Minibinder variants against a COQ9 domain-containing protein

The target is a COQ9 domain-containing protein from Alphaproteobacteria.

Target sequence: MRQELIKIAQVTLKILSKKSWNSLSISEVKQKSKIKIFDNEIKNKHVLLRNINAYFDHDLSLSVKEIEQSNRKDMIFEIIMMRFDILQKNRKALQSIFNSFKSKPQELIFLLPYLLDSMILMANYANISVRGLRGQLRLKGILIIYCSTFLIWMKDDSTSLEKTMTSLDSNLNKAGSILKFFQ

Starting binder sequence: PTQFEIERQEIEDTHDKNAADLFAKGQRLADENGYLDDDDMFDFVMTLALISFAKSIALVLLHEKFKDS

In silico complex, binder last:
């Protein structure tokens, strides 16, 4: 991921720690990022949101280099928890974004392609194939697990994400036989 | 069109209708109340994910039905 886009994402997340997504302007992000090529890269707020998600995907790609190889269930558990640790660094900003979807739920259709791409990346890191019709079932299963855990994470006020981790472990245990079946 | 193609299109049409109905219901509820509360947001997000999963199940079952045809 290019350094200009990383800077834009970091500036956007810093602004969103203190103001709502609905009140955020692209002009404010441009001014504070001081990126010369900003207008070439960021055309609208949907692209800005895509850039934030790409930033989280980028951080995850760096973190997974240290992961110890193990069975697929343990790997996907660890990879998803790494993603929540990354999200936790910007919890206020993500709460701001999530609250905007509460008032404009139709905007979730724009996010879905980027979110599915993120699920593909995490599946690949865990050696879970998403190819073919059975791969699409596994991908959608990971999406359900991630969304369910994310909604718990939004309310998890524990110091080490204990509720998030417990929820993820429970969801993956329920899906354990499904993951073996879809291999 | 083949019978397989007809039934596949019915699955895709059903998914598209269910997704459109969910988005319309969610937006109408948000407009009426100013926002979705936490329970409504949970239901909206999880139902959307489940509609997508159900489409994938239906496609697997359709392919099993016609794999010898």
């Amino acid at each position: 991921m290019r350094q200009e886009l990383i800077k834009i994402a970091q500036v956007t997340l810093k602004i969103l720690s203190k103001k709502s997504w609905n009140s955020l302007s692209i002009s404010e992000v441009k001014q504070k990022s001081k990126i010369k090529i900003f207008d070439n890269e960021i055309k609208n707020k949907h692209v800005l949101l895509r850039n934030i998600n790409a930033y989280f995907d980028h951080d995850l790609s760096l973190s997974v280099k240290e992961i110890e190889q193990s069975n697929r269930k343990d790997m996907i558990f660890e990879i998803i928890m790494m993603r929540f640790d990354i999200l936790q660094k910007n919890r206020k900003a993500l709460q701001s974004i999530f609250n905007s979807f509460k008032s404009k739920p139709q905007e979730l259709i724009f996010l879905l392609p980027y979110l599915l791409d993120s699920m593909i990346l995490m599946a690949n890191y865990a050696n879970i194939s998403v190819r073919g019709l059975r791969g699409q079932l596994r991908l959608k299963g990971i999406l359900i697990i991630y969304c369910s855990t994310f909604l718990i994470w939004m309310k998890d006020d524990s110091t080490s994400l204990e509720k998030t981790m417990t929820s993820l472990d429970s969801n993956l245990n329920k899906a354990g036989s499904i993951l073996k079946f879809f291999q | 069109p083949t019978q397989f193609e007809i039934e596949r299109q019915e699955i895709e049409d059903t998914h598209d209708k269910n997704a459109a109905d969910l988005f319309a219901k969610g937006q109408r509820l948000a407009d009426e109340n100013g926002y979705l509360d936490d329970d409504d947001m949970f239901d909206f997000v999880m139902t959307l994910a489940l509609i997508s999963f159900a489409k994938s199940i239906a496609l697997v079952l359709l392919h099993e039905k016609f794999k010898d045809s």

All structures and binding outcomes here are computed predictions, and none is a laboratory measurement.

1. The starting binder is the first template, the best design so far against which a variant is judged. Its Val60 rests against the target's Leu133 and Leu137, so what does V60R do? Predicted affinity is lower, and valine stays. The variant has no reliably modelled position on the target, so its contacts are unknown, but a charged side chain probably suits these leucines poorly.

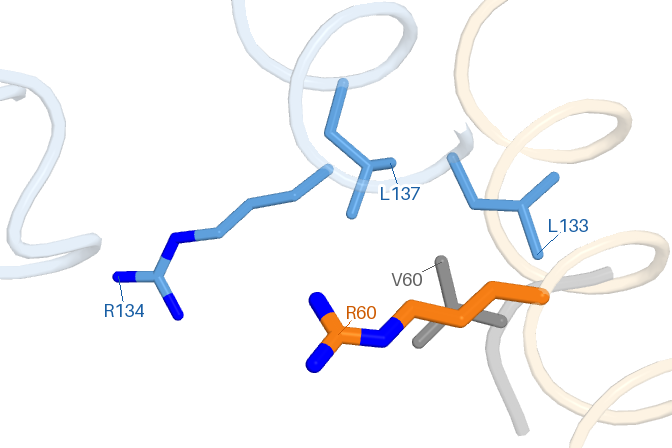
V60R beside target Leu133, Arg134 and Leu137, with the old side chain in gray, the new one in orange and the target's residues in blue. Each close-up shows one of several predicted models, with close polar atoms joined by dashes; the text follows the consensus of the predictions, so the two can differ.

2. Gly26, in the binder's first helix, only grazes the target's Pro105. How does G26W fare? It underperforms the template in silico by a wide margin and is dropped. No dependable bound arrangement emerges. Glycine lets a helix lie close to its neighbours, and there may simply be no room here for the rings of tryptophan.

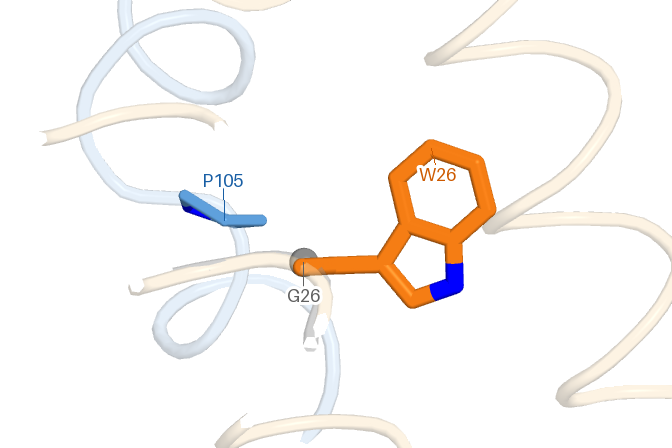
G26W on the binder, shown with target Pro105.

3. Met46, in the binder's second helix, lies against target Cys147, Ser148 and Leu151. What follows from M46Y? Predicted affinity is far lower, so methionine remains. The complex is too uncertain to show where the tyrosine goes. A plausible reading is that this surface accepts an aliphatic side chain but cannot accommodate a long, rigid aromatic one.

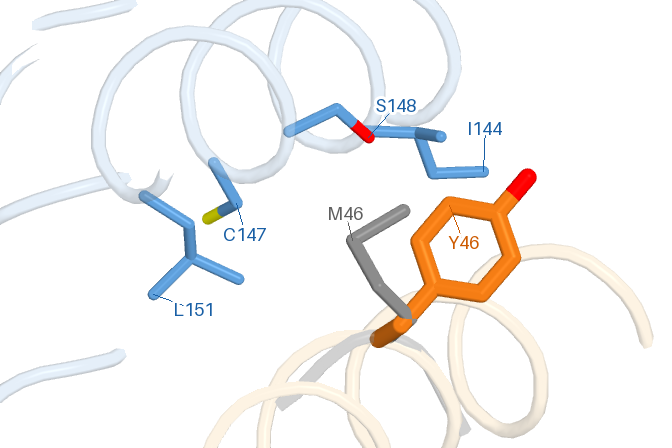
M46Y near Ile144, Cys147, Ser148 and Leu151 of the target.

4. Further along the second helix, the binder's Phe53 covers target Leu137, Lys140, Gly141 and Ile144. What is the effect of F53Q? The variant underperforms in silico and is set aside. Glutamine touches Leu137 and Ile144 and hydrogen bonds to the Leu137 backbone, but leaves Lys140 and Gly141. The new bond apparently cannot repay the loss of a broad nonpolar ring.

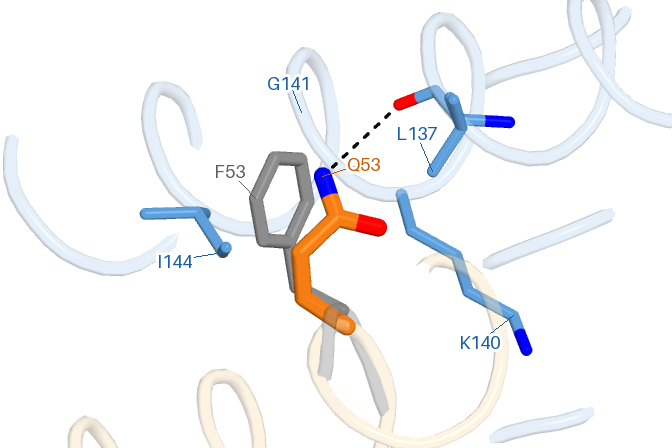
F53Q with target residues Leu137, Lys140, Gly141 and Ile144.

5. What if the same ring, spanning the target from Leu137 to Ile144, gives way to a nonpolar chain in F53M? Predicted affinity is again lower, and Phe53 stays. Methionine reaches Lys140 and Ile144 but misses Leu137 and Gly141, while the binder's Ala49 parts from Ile144. Hydrophobic character alone seems insufficient: a flat ring probably fits better over the shallow space that glycine leaves on the target helix.

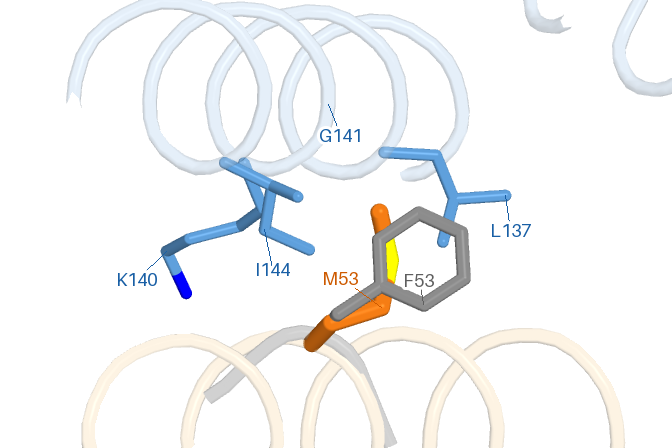
F53M facing the target's Leu137, Lys140, Gly141 and Ile144.

6. How does V60Q compare, with a neutral amide replacing the binder valine that meets target Leu133 and Leu137? It underperforms the template in silico and is not kept. Glutamine holds on to Leu133 only, and other packing along the helix is lost, including that of binder Phe53 on target Gly141. Taken with the arginine variant, this suggests that polar side chains are a poor match here, charged or not.

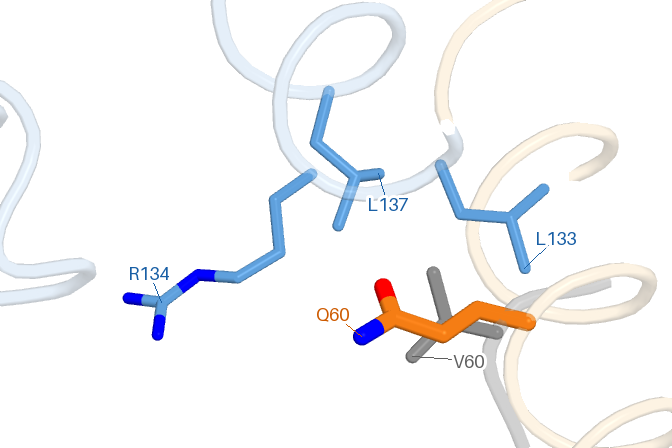
V60Q alongside target Leu133, Arg134 and Leu137.

7. The binder's Leu59 makes only glancing contact with target Leu133. Does L59W alter the prediction? Predicted affinity is about the same, and the template keeps leucine. Despite its size, tryptophan also just brushes Leu133, with some contacts shifting elsewhere. The position probably lies at the rim of the interface, where added bulk finds little to cover.

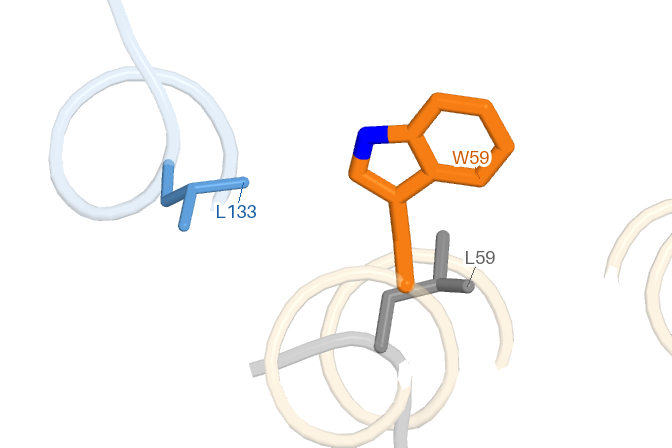
L59W and the target's Leu133.

8. Phe44 of the binder sits against target Pro105 and Leu108. What happens with F44L? The variant underperforms in silico, so phenylalanine is retained. Leucine still meets Pro105 but loses Leu108, and the binder's Leu48 comes away from target Leu112. The likely reason is that a smaller side chain cannot span this nonpolar patch as the ring does.

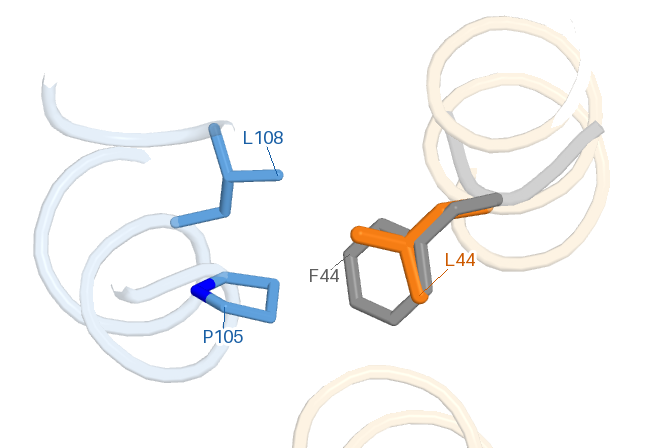
F44L next to Pro105 and Leu108 of the target.

9. Near the start of the second helix, the binder's Phe42 leans on target Leu151. What does F42D bring? Predicted affinity is far higher, and this variant becomes the template. Aspartate keeps the Leu151 contact and adds a salt bridge to target Lys155, although binder Gln27 loses its hydrogen bonds to the target backbone. The charge pair probably explains the gain: a site that looks hydrophobic from its existing contact also has a lysine within reach.

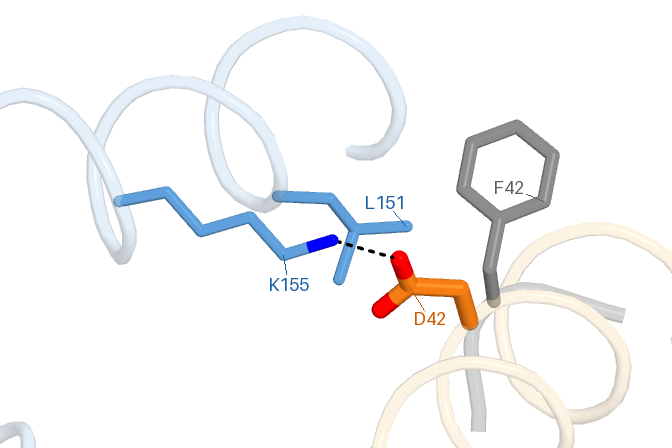
F42D with target Leu151 and Lys155.

10. The binder's Ile57 scarcely reaches target Leu137. Does a swap to its isomer, I57L, matter? The variant outperforms the template in silico, and Leu57 is carried forward with Asp42. Leucine settles against Leu137, and binder Val60 gains contact with target Arg134 and Leu137 relative to the previous template. Moving the side chain's branch further from the backbone likely improves its reach, and leucine is also generally more at home in a helix.

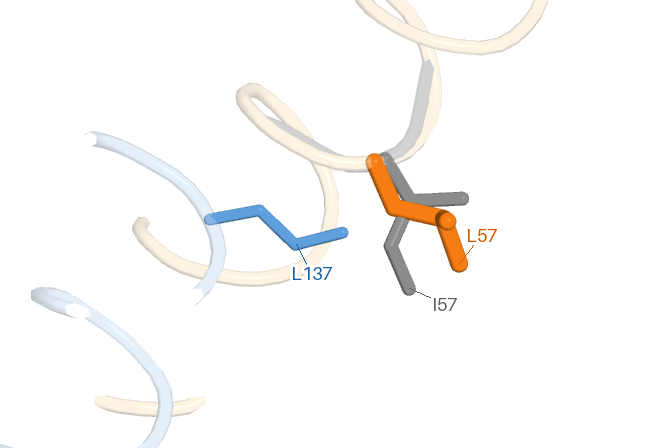
I57L beside the target's Leu137.

11. On this new template, binder Phe44 still bridges target Pro105 and Leu108. What comes of F44S? Predicted affinity is far lower, and the replacement is discarded. The binder can no longer be placed on the target with any certainty. Serine is small and polar, so it presumably gives up most of the ring's packing, in line with the milder setback from leucine.

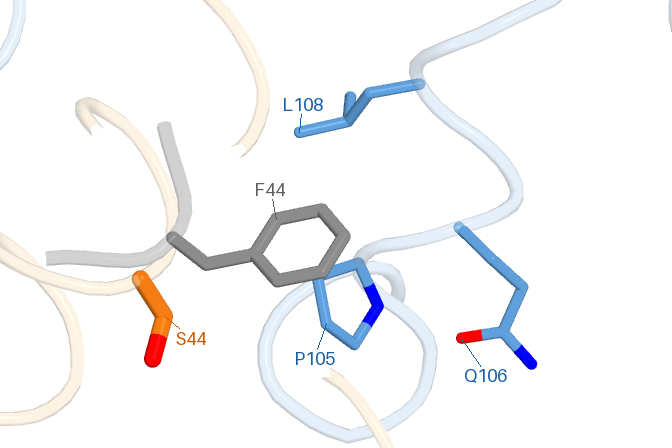
F44S near target Pro105, Gln106 and Leu108.

12. The binder's Val60 now touches target Leu133, Arg134 and Leu137. Where does V60W stand? It is roughly level with the template in silico, and valine stays. Tryptophan keeps Leu133 and Arg134 while trading Leu137 for target Phe181. One nonpolar contact may offset the other, which suggests that hydrophobic character matters more than size at this position.

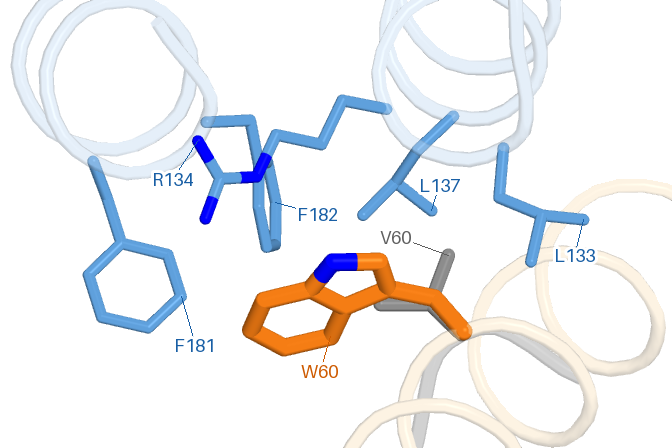
V60W among target residues Leu133, Arg134, Leu137, Phe181 and Phe182.

13. With binder Leu57 resting on target Leu137, what does L57F change? Predicted affinity hardly moves, so Leu57 remains. Phenylalanine meets the same leucine and finds no further partner. Once a side chain here reaches Leu137, extra nonpolar bulk appears to add little.

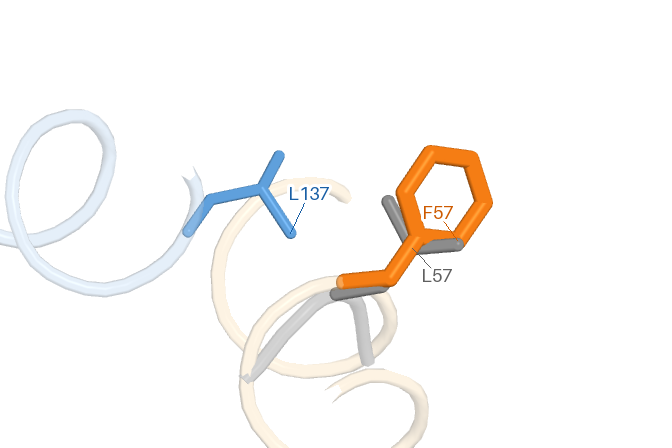
L57F shown with Leu137 of the target.

14. How does the design respond to M46I, at the binder methionine that lies across target Cys147, Ser148 and Leu151? It performs about equally in silico, and the template is unchanged. Isoleucine contacts the same residues, though binder Val45 loses touch with target Phe98. Set against the tyrosine variant, this points to a site suited to medium-sized aliphatic side chains, straight or branched.

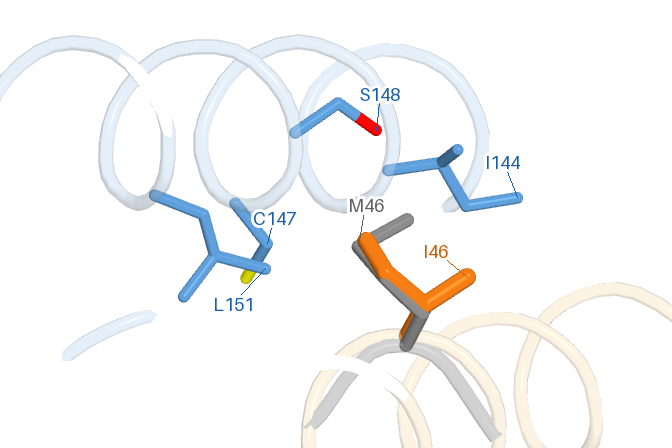
M46I opposite target Ile144, Cys147, Ser148 and Leu151.

15. The binder's Ser52 touches target Lys140 and forms a hydrogen bond with it. What is the result of S52L? Predicted affinity is higher, and Leu52 joins Asp42 and Leu57 in the template. Leucine forfeits the hydrogen bond but stays against Lys140 and extends to target Leu112. In the binder's first helix, Phe23 gains target Leu108 and Gln27 regains its bond to the backbone of target Ser103. Burying more nonpolar surface is probably worth more than the serine's bond, for which water can compete.

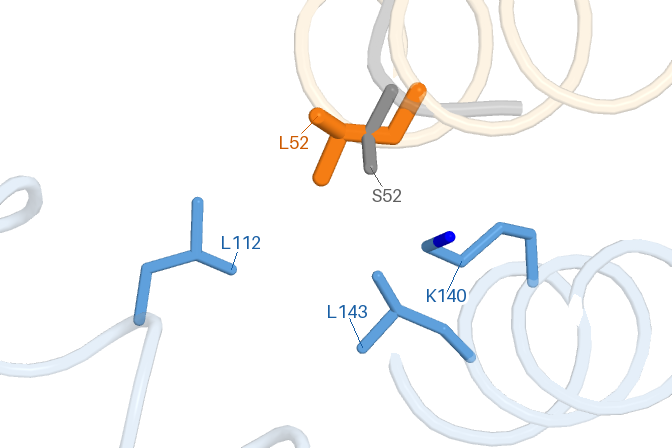
S52L with the target's Leu112, Lys140 and Leu143.

16. One helical turn on, binder Ser56 contacts target Leu137 and hydrogen bonds to Lys140. Does S56D make a difference? Predicted affinity is essentially unchanged, and serine is kept. Aspartate forms a salt bridge with Lys140 and touches target Gln136 and Leu137, but the contacts just gained by binder Phe23 and Gln27 disappear. These changes may cancel, or the salt bridge may offer little beyond the hydrogen bond it replaces.

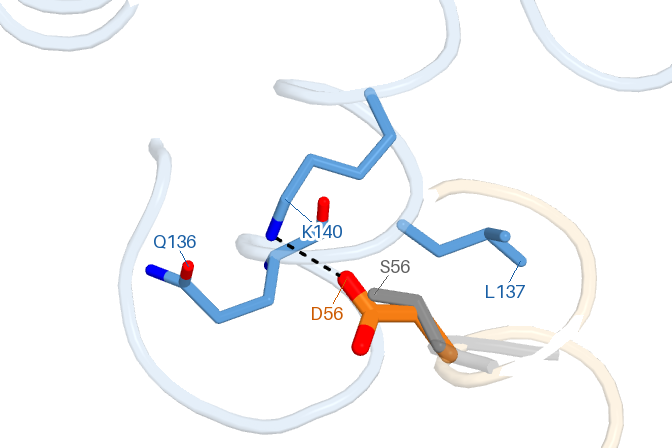
S56D beside target Gln136, Leu137 and Lys140.

17. Leu36, in the loop between the binder's helices, nestles against target Lys102 and Pro105, and its backbone hydrogen bonds to that of Lys102. How does L36H turn out? It underperforms heavily in silico, and leucine stays. Histidine only skims Lys102, with the Pro105 contact and the backbone bond gone, and binder Phe23 and Gln27 lose contacts too. The leucine side chain probably seats the loop so that its backbone can pair with the target.

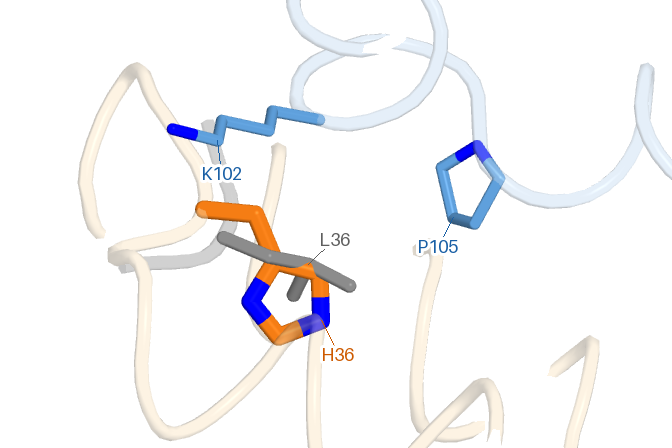
L36H with Lys102 and Pro105 of the target.

18. Near the end of the second helix, the binder's Glu64 forms a salt bridge with target Arg134. What does shortening it through E64D do? The variant is on a par with the template in silico, so glutamate remains. Aspartate makes the same salt bridge, perhaps because the long, flexible arginine can adjust to either acid.

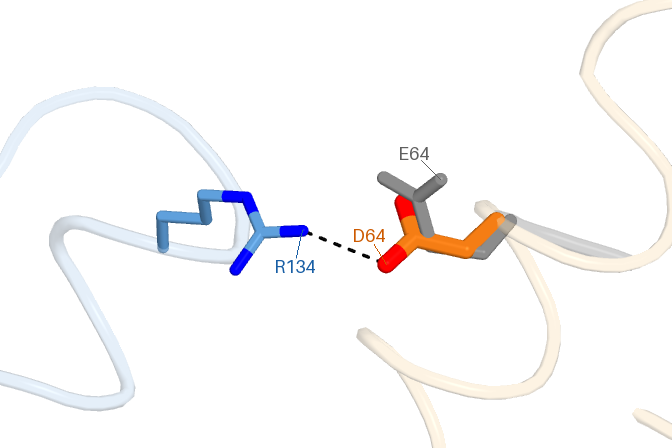
E64D and target Arg134.

The best design overall carries F42D, I57L and S52L. Its predicted affinity is far higher than that of the starting binder, and its interface is modelled with confidence.

Final binder sequence: PTQFEIERQEIEDTHDKNAADLFAKGQRLADENGYLDDDDMDDFVMTLALILFAKSLALVLLHEKFKDS

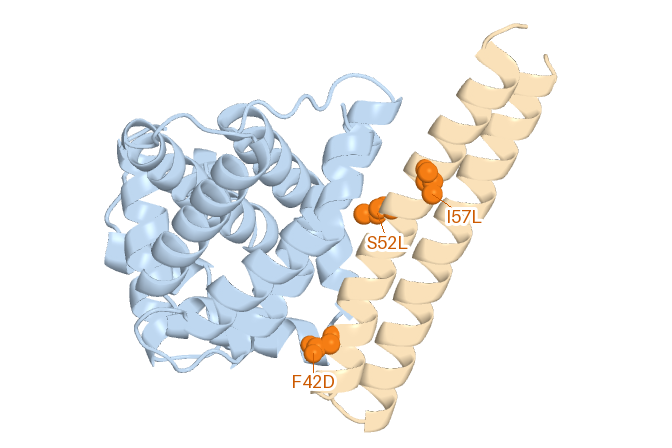
The whole final complex, with the target in pale blue, the binder in pale orange and the side chains that differ from the start as orange spheres.

Against this target, the predictions favor a largely nonpolar helical face with acidic residues toward its ends. At its core they prefer phenylalanine at binder position 44, over target Pro105 and Leu108, and at 53, over the patch around target Gly141. Leucine suits binder position 52, where it reaches target Leu112, and loop position 36, against target Lys102 and Pro105. Other binder positions allow a choice of nonpolar side chain: methionine or isoleucine at 46, leucine or phenylalanine at 57, and valine or tryptophan at 60.

The largest predicted gain comes from aspartate at binder position 42, paired with target Lys155. Either acid at binder position 64 can pair with target Arg134, whereas a salt bridge from position 56 brings no clear advantage over serine. On the binder, the predictions argue against tryptophan at 26, histidine at 36, tyrosine at 46, smaller or polar substitutes for the rings at 44 and 53, and polar or positively charged side chains at 60.